# Side-chain swaps in a minibinder against a sterol carrier protein

The target is a sterol carrier protein from Pseudomonadota.

Target sequence: MDLSIRVAFSAIDKLTVRAMTPEMFFDYLAVHINGEKAGNAKSVFNIDLGSDGGKYKLELENGVLNHTANAEAKDADTTIALNRATLNKIILKEETLKQAVDKGDAKITGNADKLNEMLGYMDKFEFWFDIVTP

Starting binder sequence: DNYLVSYDELKAMALNIVEILRKLAKKEAPEISPKTIDKAIDLLEREVLKRFAEIKKQGKTKYKSYSAMNIVLEIVQELKNQ

In silico complex, binder last:
Amino acid sequence: MDLSIRVAFSAIDKLTVRAMTPEMFFDYLAVHINGEKAGNAKSVFNIDLGSDGGKYKLELENGVLNHTANAEAKDADTTIALNRATLNKIILKEETLKQAVDKGDAKITGNADKLNEMLGYMDKFEFWFDIVTP
Amino acid sequence: DNYLVSYDELKAMALNIVEILRKLAKKEAPEISPKTIDKAIDLLEREVLKRFAEIKKQGKTKYKSYSAMNIVLEIVQELKNQ
């Protein structure tokens, strides 16, 4: 691939990520959960994107990750707080969630092991077959 | 919530996203020549069409609407990393 075309795709990647909604990103995560690895794992996460980004509840159960916008669980296993710009950097693979936490750009409270377990159930982009049919 | 669309609707949505990205890249990345942007977007479009041909073989009749953006993002990131 031509180097100039690779530079173009770096710009296109940033524009694509900027255009996504948080709900699209959470659906992207859900598509990549490996149901066999997740098994019977059950966990609840709160995602706080700040005043401009909204609050989201993520629920892992029965090998499926579901999200609910404008929701917060009182007894979530883990809460992750970060702004949209930081989320975008992580999606772009410009930094990891751990790097963002170390810099103070993200905050994790509660059970970080549950979050790490959920992230460990993800496959690299192989499972388009989990799209729902009525 | 995600709403359900047909295969043809999902494909049309993904191709529309590709054309939006063509226009947006020309506007937002003036350092990159329009000819180079067109070459990259033409490649993206071809990979999107190829991916949808694979999806069609699976026989599903309904798809989540968010899948259009997610398919485009995945392909963009694959091409970025080649």
């Amino acid at each position: 691939m031509d180097l100039s075309i690779r530079v173009a795709f770096s710009a296109i990647d940033k524009l694509t990520v900027r255009a996504m909604t948080p709900e699209m990103f959470f659906d992207y995560l859900a598509v990549h959960i490996n149901g066999e690895k997740a098994g019977n794992a059950k966990s609840v996460f709160n995602i706080d994107l700040g005043s401009d980004g909204g609050k989201y509840k993520l629920e892992l159960e029965n090998g499926v990750l579901n999200h609910t916008a404008n929701a917060e669980a009182k007894d979530a296993d883990t809460t992750i707080a970060l702004n949209r710009a930081t989320l975008n950097k992580i999606i772009l693979k410009e930094e990891t969630l751990k790097q963002a936490v170390d810099k103070g750009d993200a905050k994790i409270t509660g059970n970080a092991d549950k979050l790490n377990e959920m992230l460990g159930y993800m496959d690299k982009f192989e499972f388009w077959f989990d799209i729902v049919t009525p | 919530d995600n709403y359900l669309v047909s295969y043809d609707e999902l494909k049309a949505m993904a191709l529309n996203i590709v054309e939006i990205l063509r226009k947006l890249a020309k506007k937002e990345a003036p350092e990159i020549s329009p000819k180079t942007i067109d070459k990259a977007i033409d490649l993206l479009e071809r990979e999107v069409l190829k991916r949808f041909a694979e999806i069609k073989k699976q026989g599903k009749t309904k798809y989540k609407s968010y899948s259009a953006m997610n398919i485009v993002l995945e392909i963009v990131q694959e091409l970025k990393n080649q």

Every structure and every effect on binding described here is a computed prediction rather than a measurement.

1. Q: If the starting binder, the initial reference, acquires L79K, which way is binding predicted to move?
A: Downward, so the reference stays. On helix 3, binder L79 rests against target M1 and F9, whereas lysine keeps only F9. Binder Y66 also loses its contact with target E23, and these losses may account for the decline.

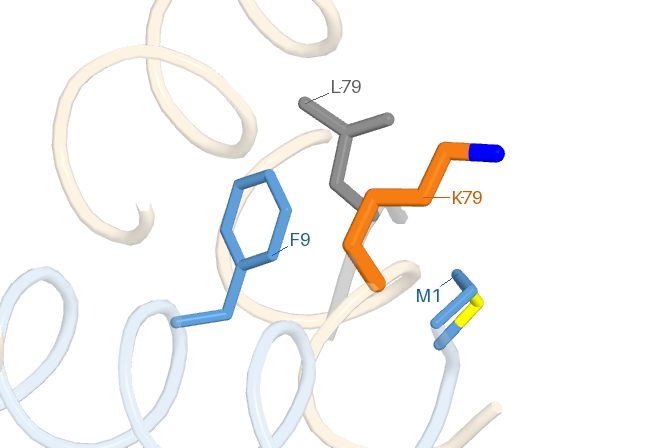
L79K with target M1 and F9, showing the old side chain in gray, the new one in orange and target residues in blue. Here and below, any dashes link polar atoms that lie close in one sampled model; the text follows the consensus of the predictions, so the two can differ.

2. Q: What is the expected binding outcome of L73A with V76A?
A: Probably much diminished binding. In the reference, helix 3 sets L73 against target T16, M20 and Y28, and V76 against target I12 and D13. With both cut back to alanine, the binder cannot be placed reliably. Lost nonpolar surface is a plausible cause, though this variant cannot separate the swaps.

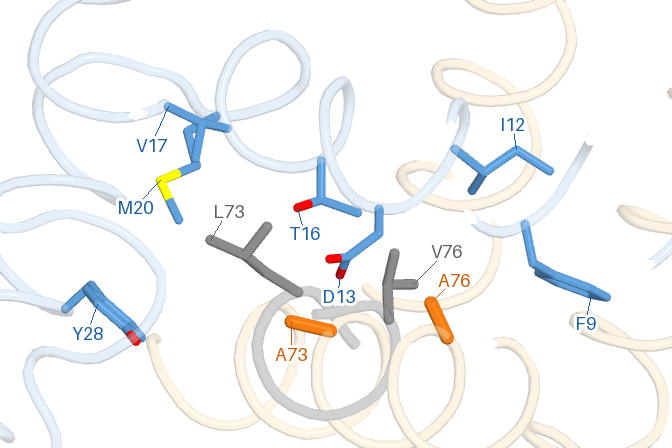
L73A and V76A with target residues including I12, D13, T16, M20 and Y28.

3. Q: Consider A25P with E74D. Does the pair raise, lower or preserve predicted binding?
A: It lowers it sharply. Binder A25 only grazes target I12 and L15, as binder E74 does target Y28 and H32, yet the variant has no dependable bound arrangement. Proline lacks the backbone hydrogen that helices rely on and may distort helix 1, although the shorter acid could also contribute.

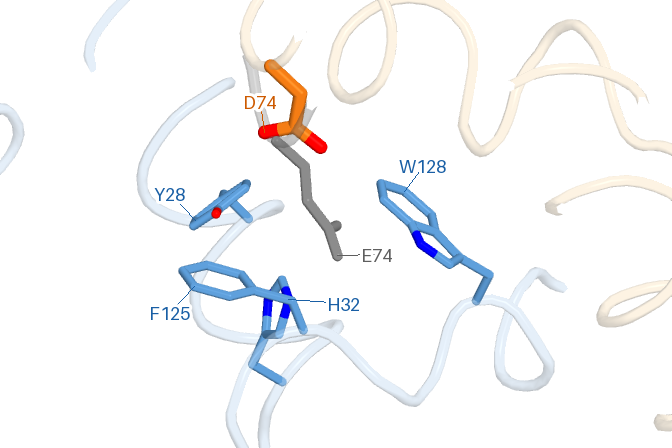
E74D, laid onto the earlier design's pose, with target Y28, H32, F125 and W128.

4. Q: In which direction does L21R push modelled binding?
A: Steeply downward. Binder L21, on helix 1, lies against target L15 and T16, and with arginine there no convincing complex emerges. A long, charged side chain probably fits poorly into this largely nonpolar patch.

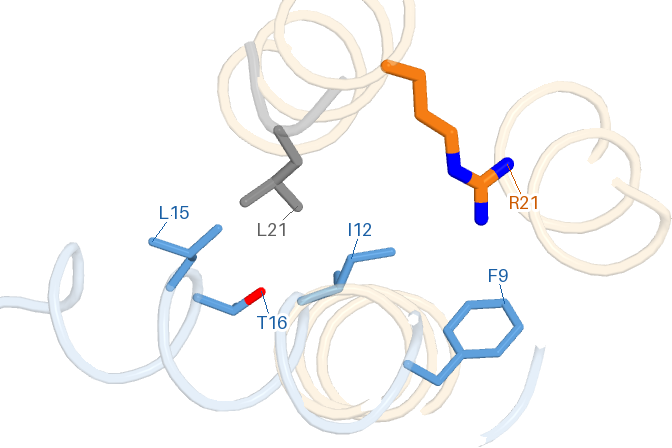
L21R, laid onto the earlier design's pose, with target F9, I12, L15 and T16.

5. Q: If the reference acquires L21V, R51Q and Q77F, where is binding predicted to go?
A: Downward. Binder Q77 hydrogen-bonds to target D13 and the backbone of I91, while phenylalanine leans on target D13 and L92 but cannot make those bonds. Binder V21 meets target I12 instead of L15 and T16, and binder Q51 just brushes target W128. Binder E74 gains a hydrogen bond to target Y28, but packing thins at target I5, V7 and F9. No single swap can be blamed.

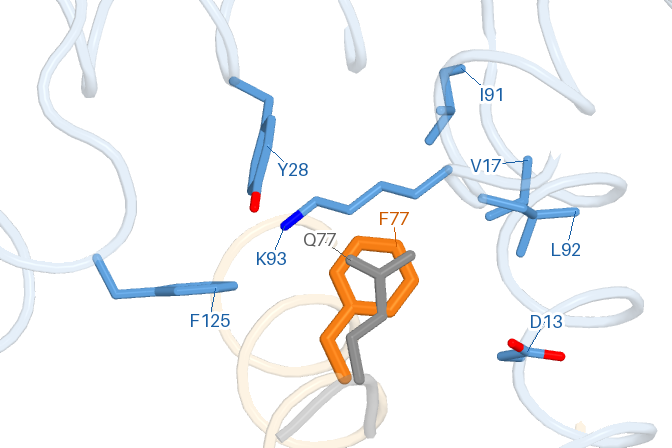
Q77F with target residues including D13, I91, L92 and K93.

6. Q: What is the expected binding outcome of K64F with K80E?
A: Probably little change, and the reference stays. Binder K64, in a loop, gives up its salt bridge to target D27. Binder E80 still lies along target F9, S10 and D13, but replaces the salt bridge to D13 with a nearby like charge. These charge pairs appear dispensable here, though the contacts do not explain why.

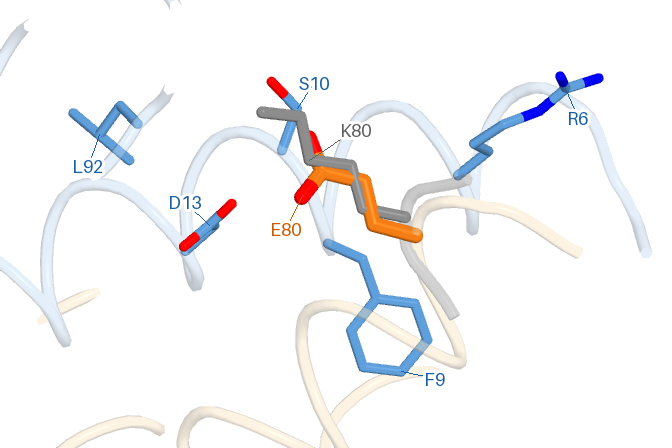
K80E with target R6, F9, S10, D13 and L92.

7. Q: Consider Q58M with L73A. Is predicted binding raised, lowered or preserved?
A: Roughly preserved, and neither swap is kept. Binder position 58 makes no lasting target contact with either side chain. Binder A73 only skims target T16 and M20 and no longer reaches Y28. That tolerance suggests that the collapse of variant 2 involves V76A, alone or together with L73A.

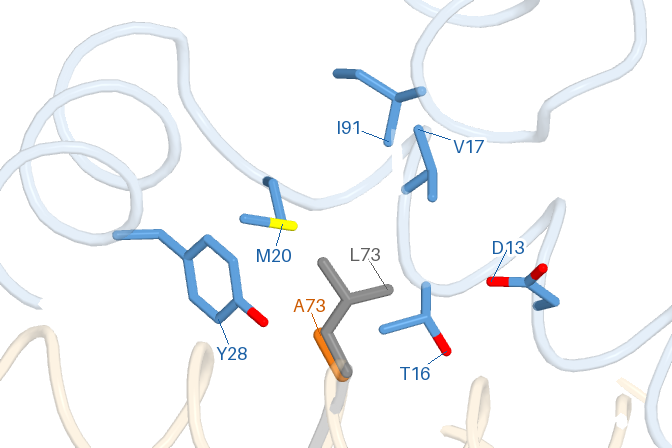
L73A with target residues including T16, M20 and Y28.

8. Q: In which direction does N2T push predicted binding?
A: Downward. Binder N2, in the opening loop, makes glancing contact with target D27, and threonine has no consistent partner on the target. So small a difference does not readily explain the result.

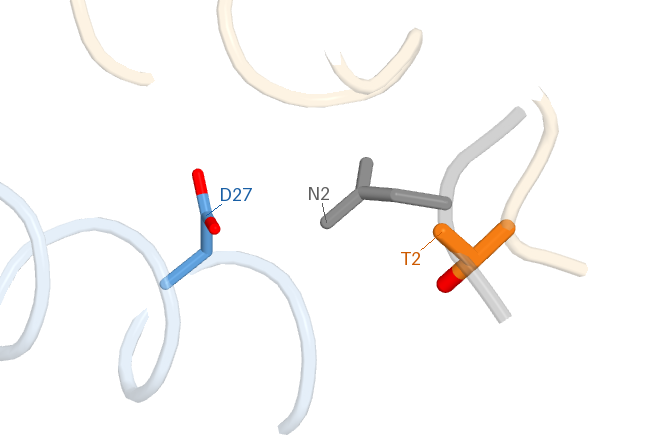
N2T with target D27.

9. Q: Suppose the reference acquires R51A and L79K. Which way does modelled binding move?
A: Upward, and this variant becomes the reference. Binder K79 now keeps the leucine's contacts with target M1 and F9, presumably through its hydrocarbon stem. Since L79K alone does worse, R51A makes the difference in this pairing. The contacts do not show how, because binder position 51, on helix 2, holds no stable target contact before or after.

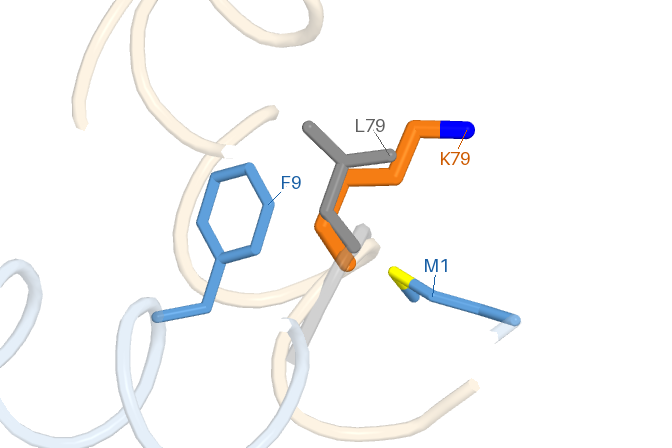
L79K with target M1 and F9.

10. Q: What is the expected binding outcome of L73N with E74M?
A: Probably greatly diminished binding. Binder N73 hydrogen-bonds to target T16 but surrenders the leucine's packing against T16, M20 and Y28. Binder M74 settles against target Y28, while binder N2, Y66 and N70 lose contacts with target D27, E23 and Y28, respectively. A polar amide may suit the greasy surroundings of position 73 poorly, but E74M could share the blame.

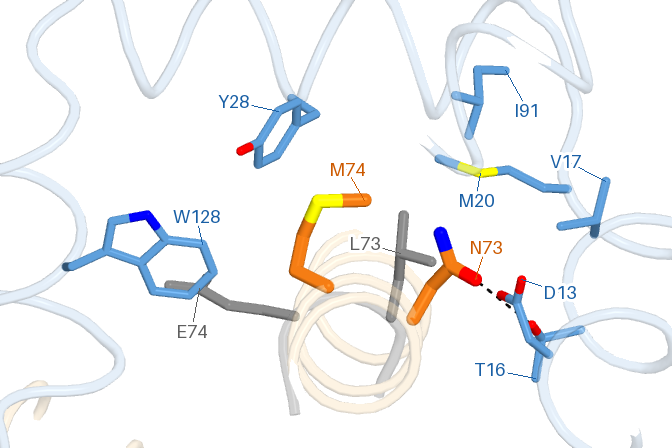
L73N and E74M with target residues including T16, M20, Y28 and W128.

11. Q: Consider A40F with E74M. Does the pair raise, lower or preserve computed binding?
A: It lowers it severely. Binder A40, on helix 2, sits directly against target F9, and the variant finds no trustworthy placement on the target. There may be no room for a ring where a methyl group fits, although the effect of E74M is not separated.

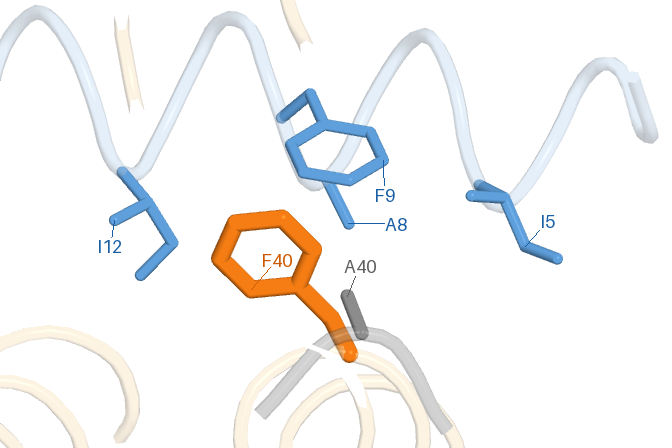
A40F with target I5, A8, F9 and I12.

12. Q: In which direction do S67R, L73H and K79F push predicted binding?
A: Far downward. Binder H73 only brushes target D13 and T16, giving up the leucine's close fit. Binder F79 retains target M1 and F9, and position 67 still has no regular partner. Binder N2 and K64 let go of target D27, and binder L43 of target F9. The polar histidine is a reasonable suspect, but it is not tested alone.

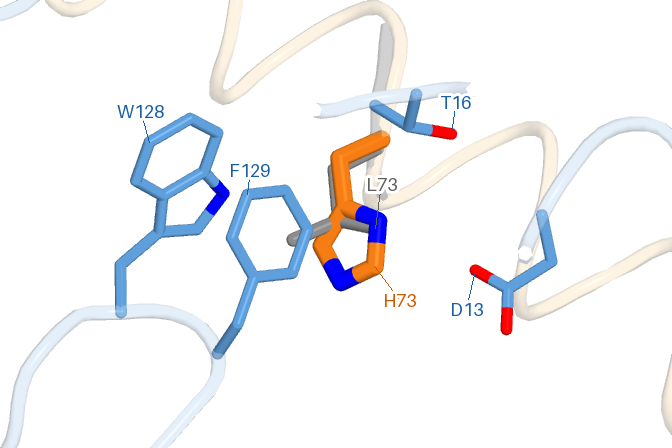
L73H, with the old binder laid onto the new pose, beside target D13, T16, W128 and F129.

13. Q: If the reference acquires L73F, which way is binding predicted to move?
A: Strongly upward, and this variant becomes the reference. Binder F73 keeps the leucine's contacts with target T16, M20 and Y28 and extends to V17 and I91. Binder E74 also comes to rest on target W128. The swap is made alone, so the credit is clear, and the likely reason is that a large nonpolar ring fills a hydrophobic pocket that leucine only partly occupies.

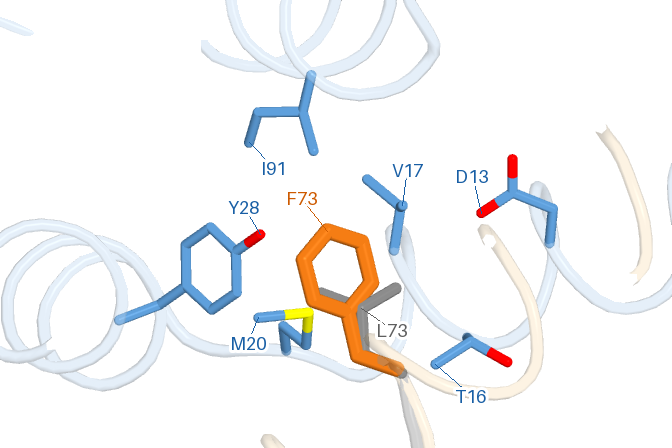
L73F with target D13, T16, V17, M20, Y28 and I91.

14. Q: What is the expected binding outcome of E74R with K79I?
A: Probably diminished binding. In this reference, binder E74 hydrogen-bonds to target Y28 and H32 and lies against W128, all of which arginine trades for contact with target F125. Binder I79 holds target M1 and F9, but binder Q77 loses its bond to target I91, and packing at target S10 and I131 slips. The charge reversal seems the likelier cause, though neither swap is isolated.

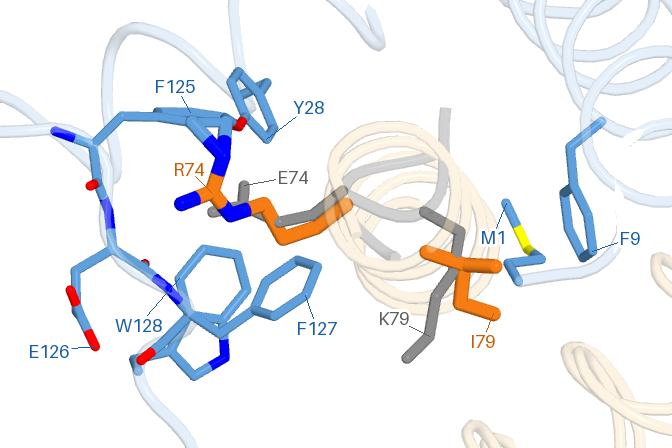
E74R and K79I with target residues including M1, F9, Y28, F125 and W128.

15. Q: Consider A40F with K64W. Is modelled binding raised, lowered or preserved?
A: Lowered drastically. The reference has binder A40 against target F9 and binder K64 paired with target D27, while the variant yields no reliable complex. Variant 6 tolerates an aromatic residue at 64, and both variants carrying A40F fare badly, so crowding at 40 is the more plausible explanation.

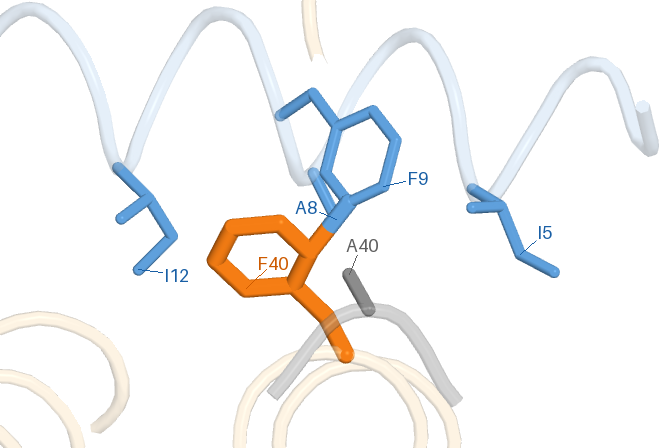
A40F with target I5, A8, F9 and I12.

16. Q: In which direction do I32D and Q82D push predicted binding?
A: Nowhere much, so the reference stays. In a binder loop, D32 keeps target A8 but loses V7. Binder position 82 bonds to target R6 through its backbone, which aspartate preserves. Binder L24, Y63 and Y66 gain interactions with target L15, V132 and E23, respectively, perhaps offsetting the loss.

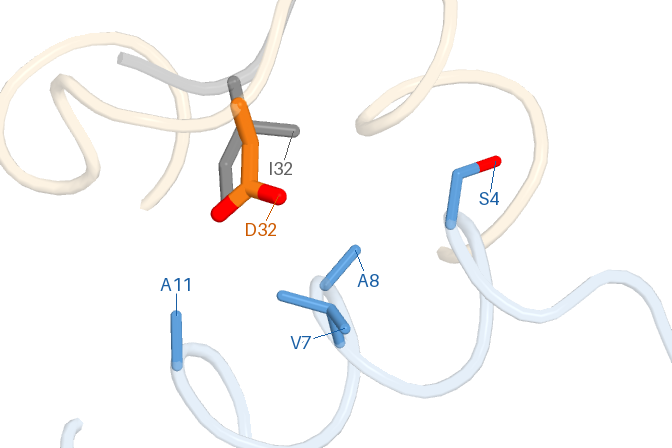
I32D with target S4, V7, A8 and A11.

17. Q: Suppose the reference acquires L24K, I55L and N81F. Where does computed binding go?
A: Upward, and all three swaps enter the reference. Binder K24 and F81 turn faint contacts into packing against target L15 and K93, respectively. In each pair, a lysine's hydrocarbon stem may lie along a nonpolar partner. Binder Y66 gains a hydrogen bond to target E23, while binder L55 and E74 no longer rest on target I131 and W128. The gain cannot be assigned to one swap.

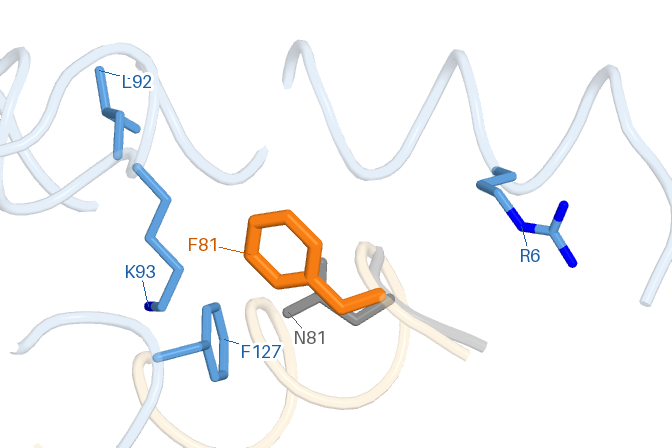
N81F with target R6, L92, K93 and F127.

18. Q: What is the expected binding outcome of I32T with E78Q?
A: Probably about the same binding, and neither swap is kept. Binder T32 holds target A8 and releases V7, as aspartate does. Binder Q78 drops a marginal contact with target K124, and binder E28 comes off target L15. These contacts seem to matter little.

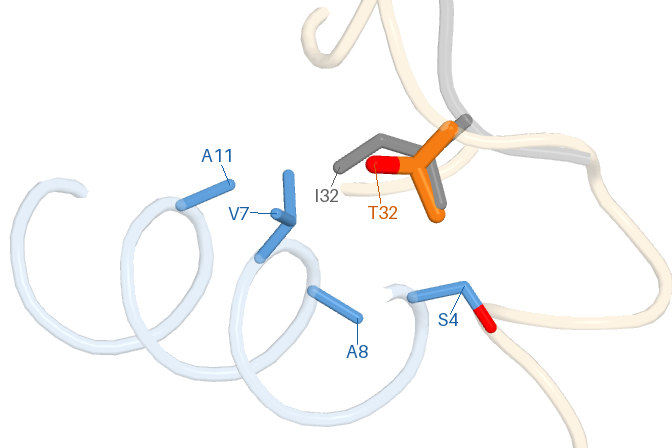
I32T with target S4, V7, A8 and A11.

The best design overall is variant 17, which carries L24K, R51A, I55L, L73F, L79K and N81F. It is predicted to bind far better than the starting binder, and its interface is modelled with confidence.

Final binder sequence: DNYLVSYDELKAMALNIVEILRKKAKKEAPEISPKTIDKAIDLLEREVLKAFAELKKQGKTKYKSYSAMNIVFEIVQEKKFQ

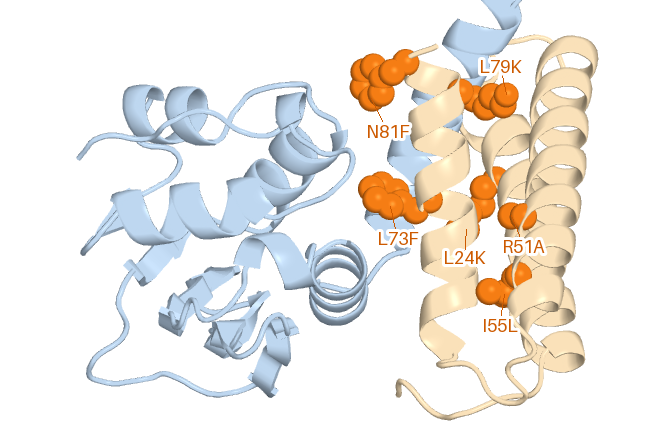
The whole final complex, with the target in pale blue, the binder in pale orange and side chains that differ from the start as orange spheres.

Against this target, the predictions most clearly favor phenylalanine at binder position 73, reaching target T16, V17, M20, Y28 and I91. They also appear to favor nonpolar side chains along the target's first helix: binder L21 at target L15, binder V76 at target I12, and a small binder A40 at target F9. Among polar residues, binder E74 near target Y28 and H32, and binder Q77 bonding to target D13 and the I91 backbone, seem worth keeping. The evidence for positions 40, 74, 76 and 77 comes from combined swaps.

Binder A51 with K79, and K24 with L55 and F81, are favored as groups, while positions 32, 64, 78, 80 and 82 tolerate some change. The predictions disfavor arginine at binder position 21, threonine at 2, and L79K on its own. Less certainly, they argue against a polar residue at 73, bulk at 40, proline at 25 and a positive charge at 74.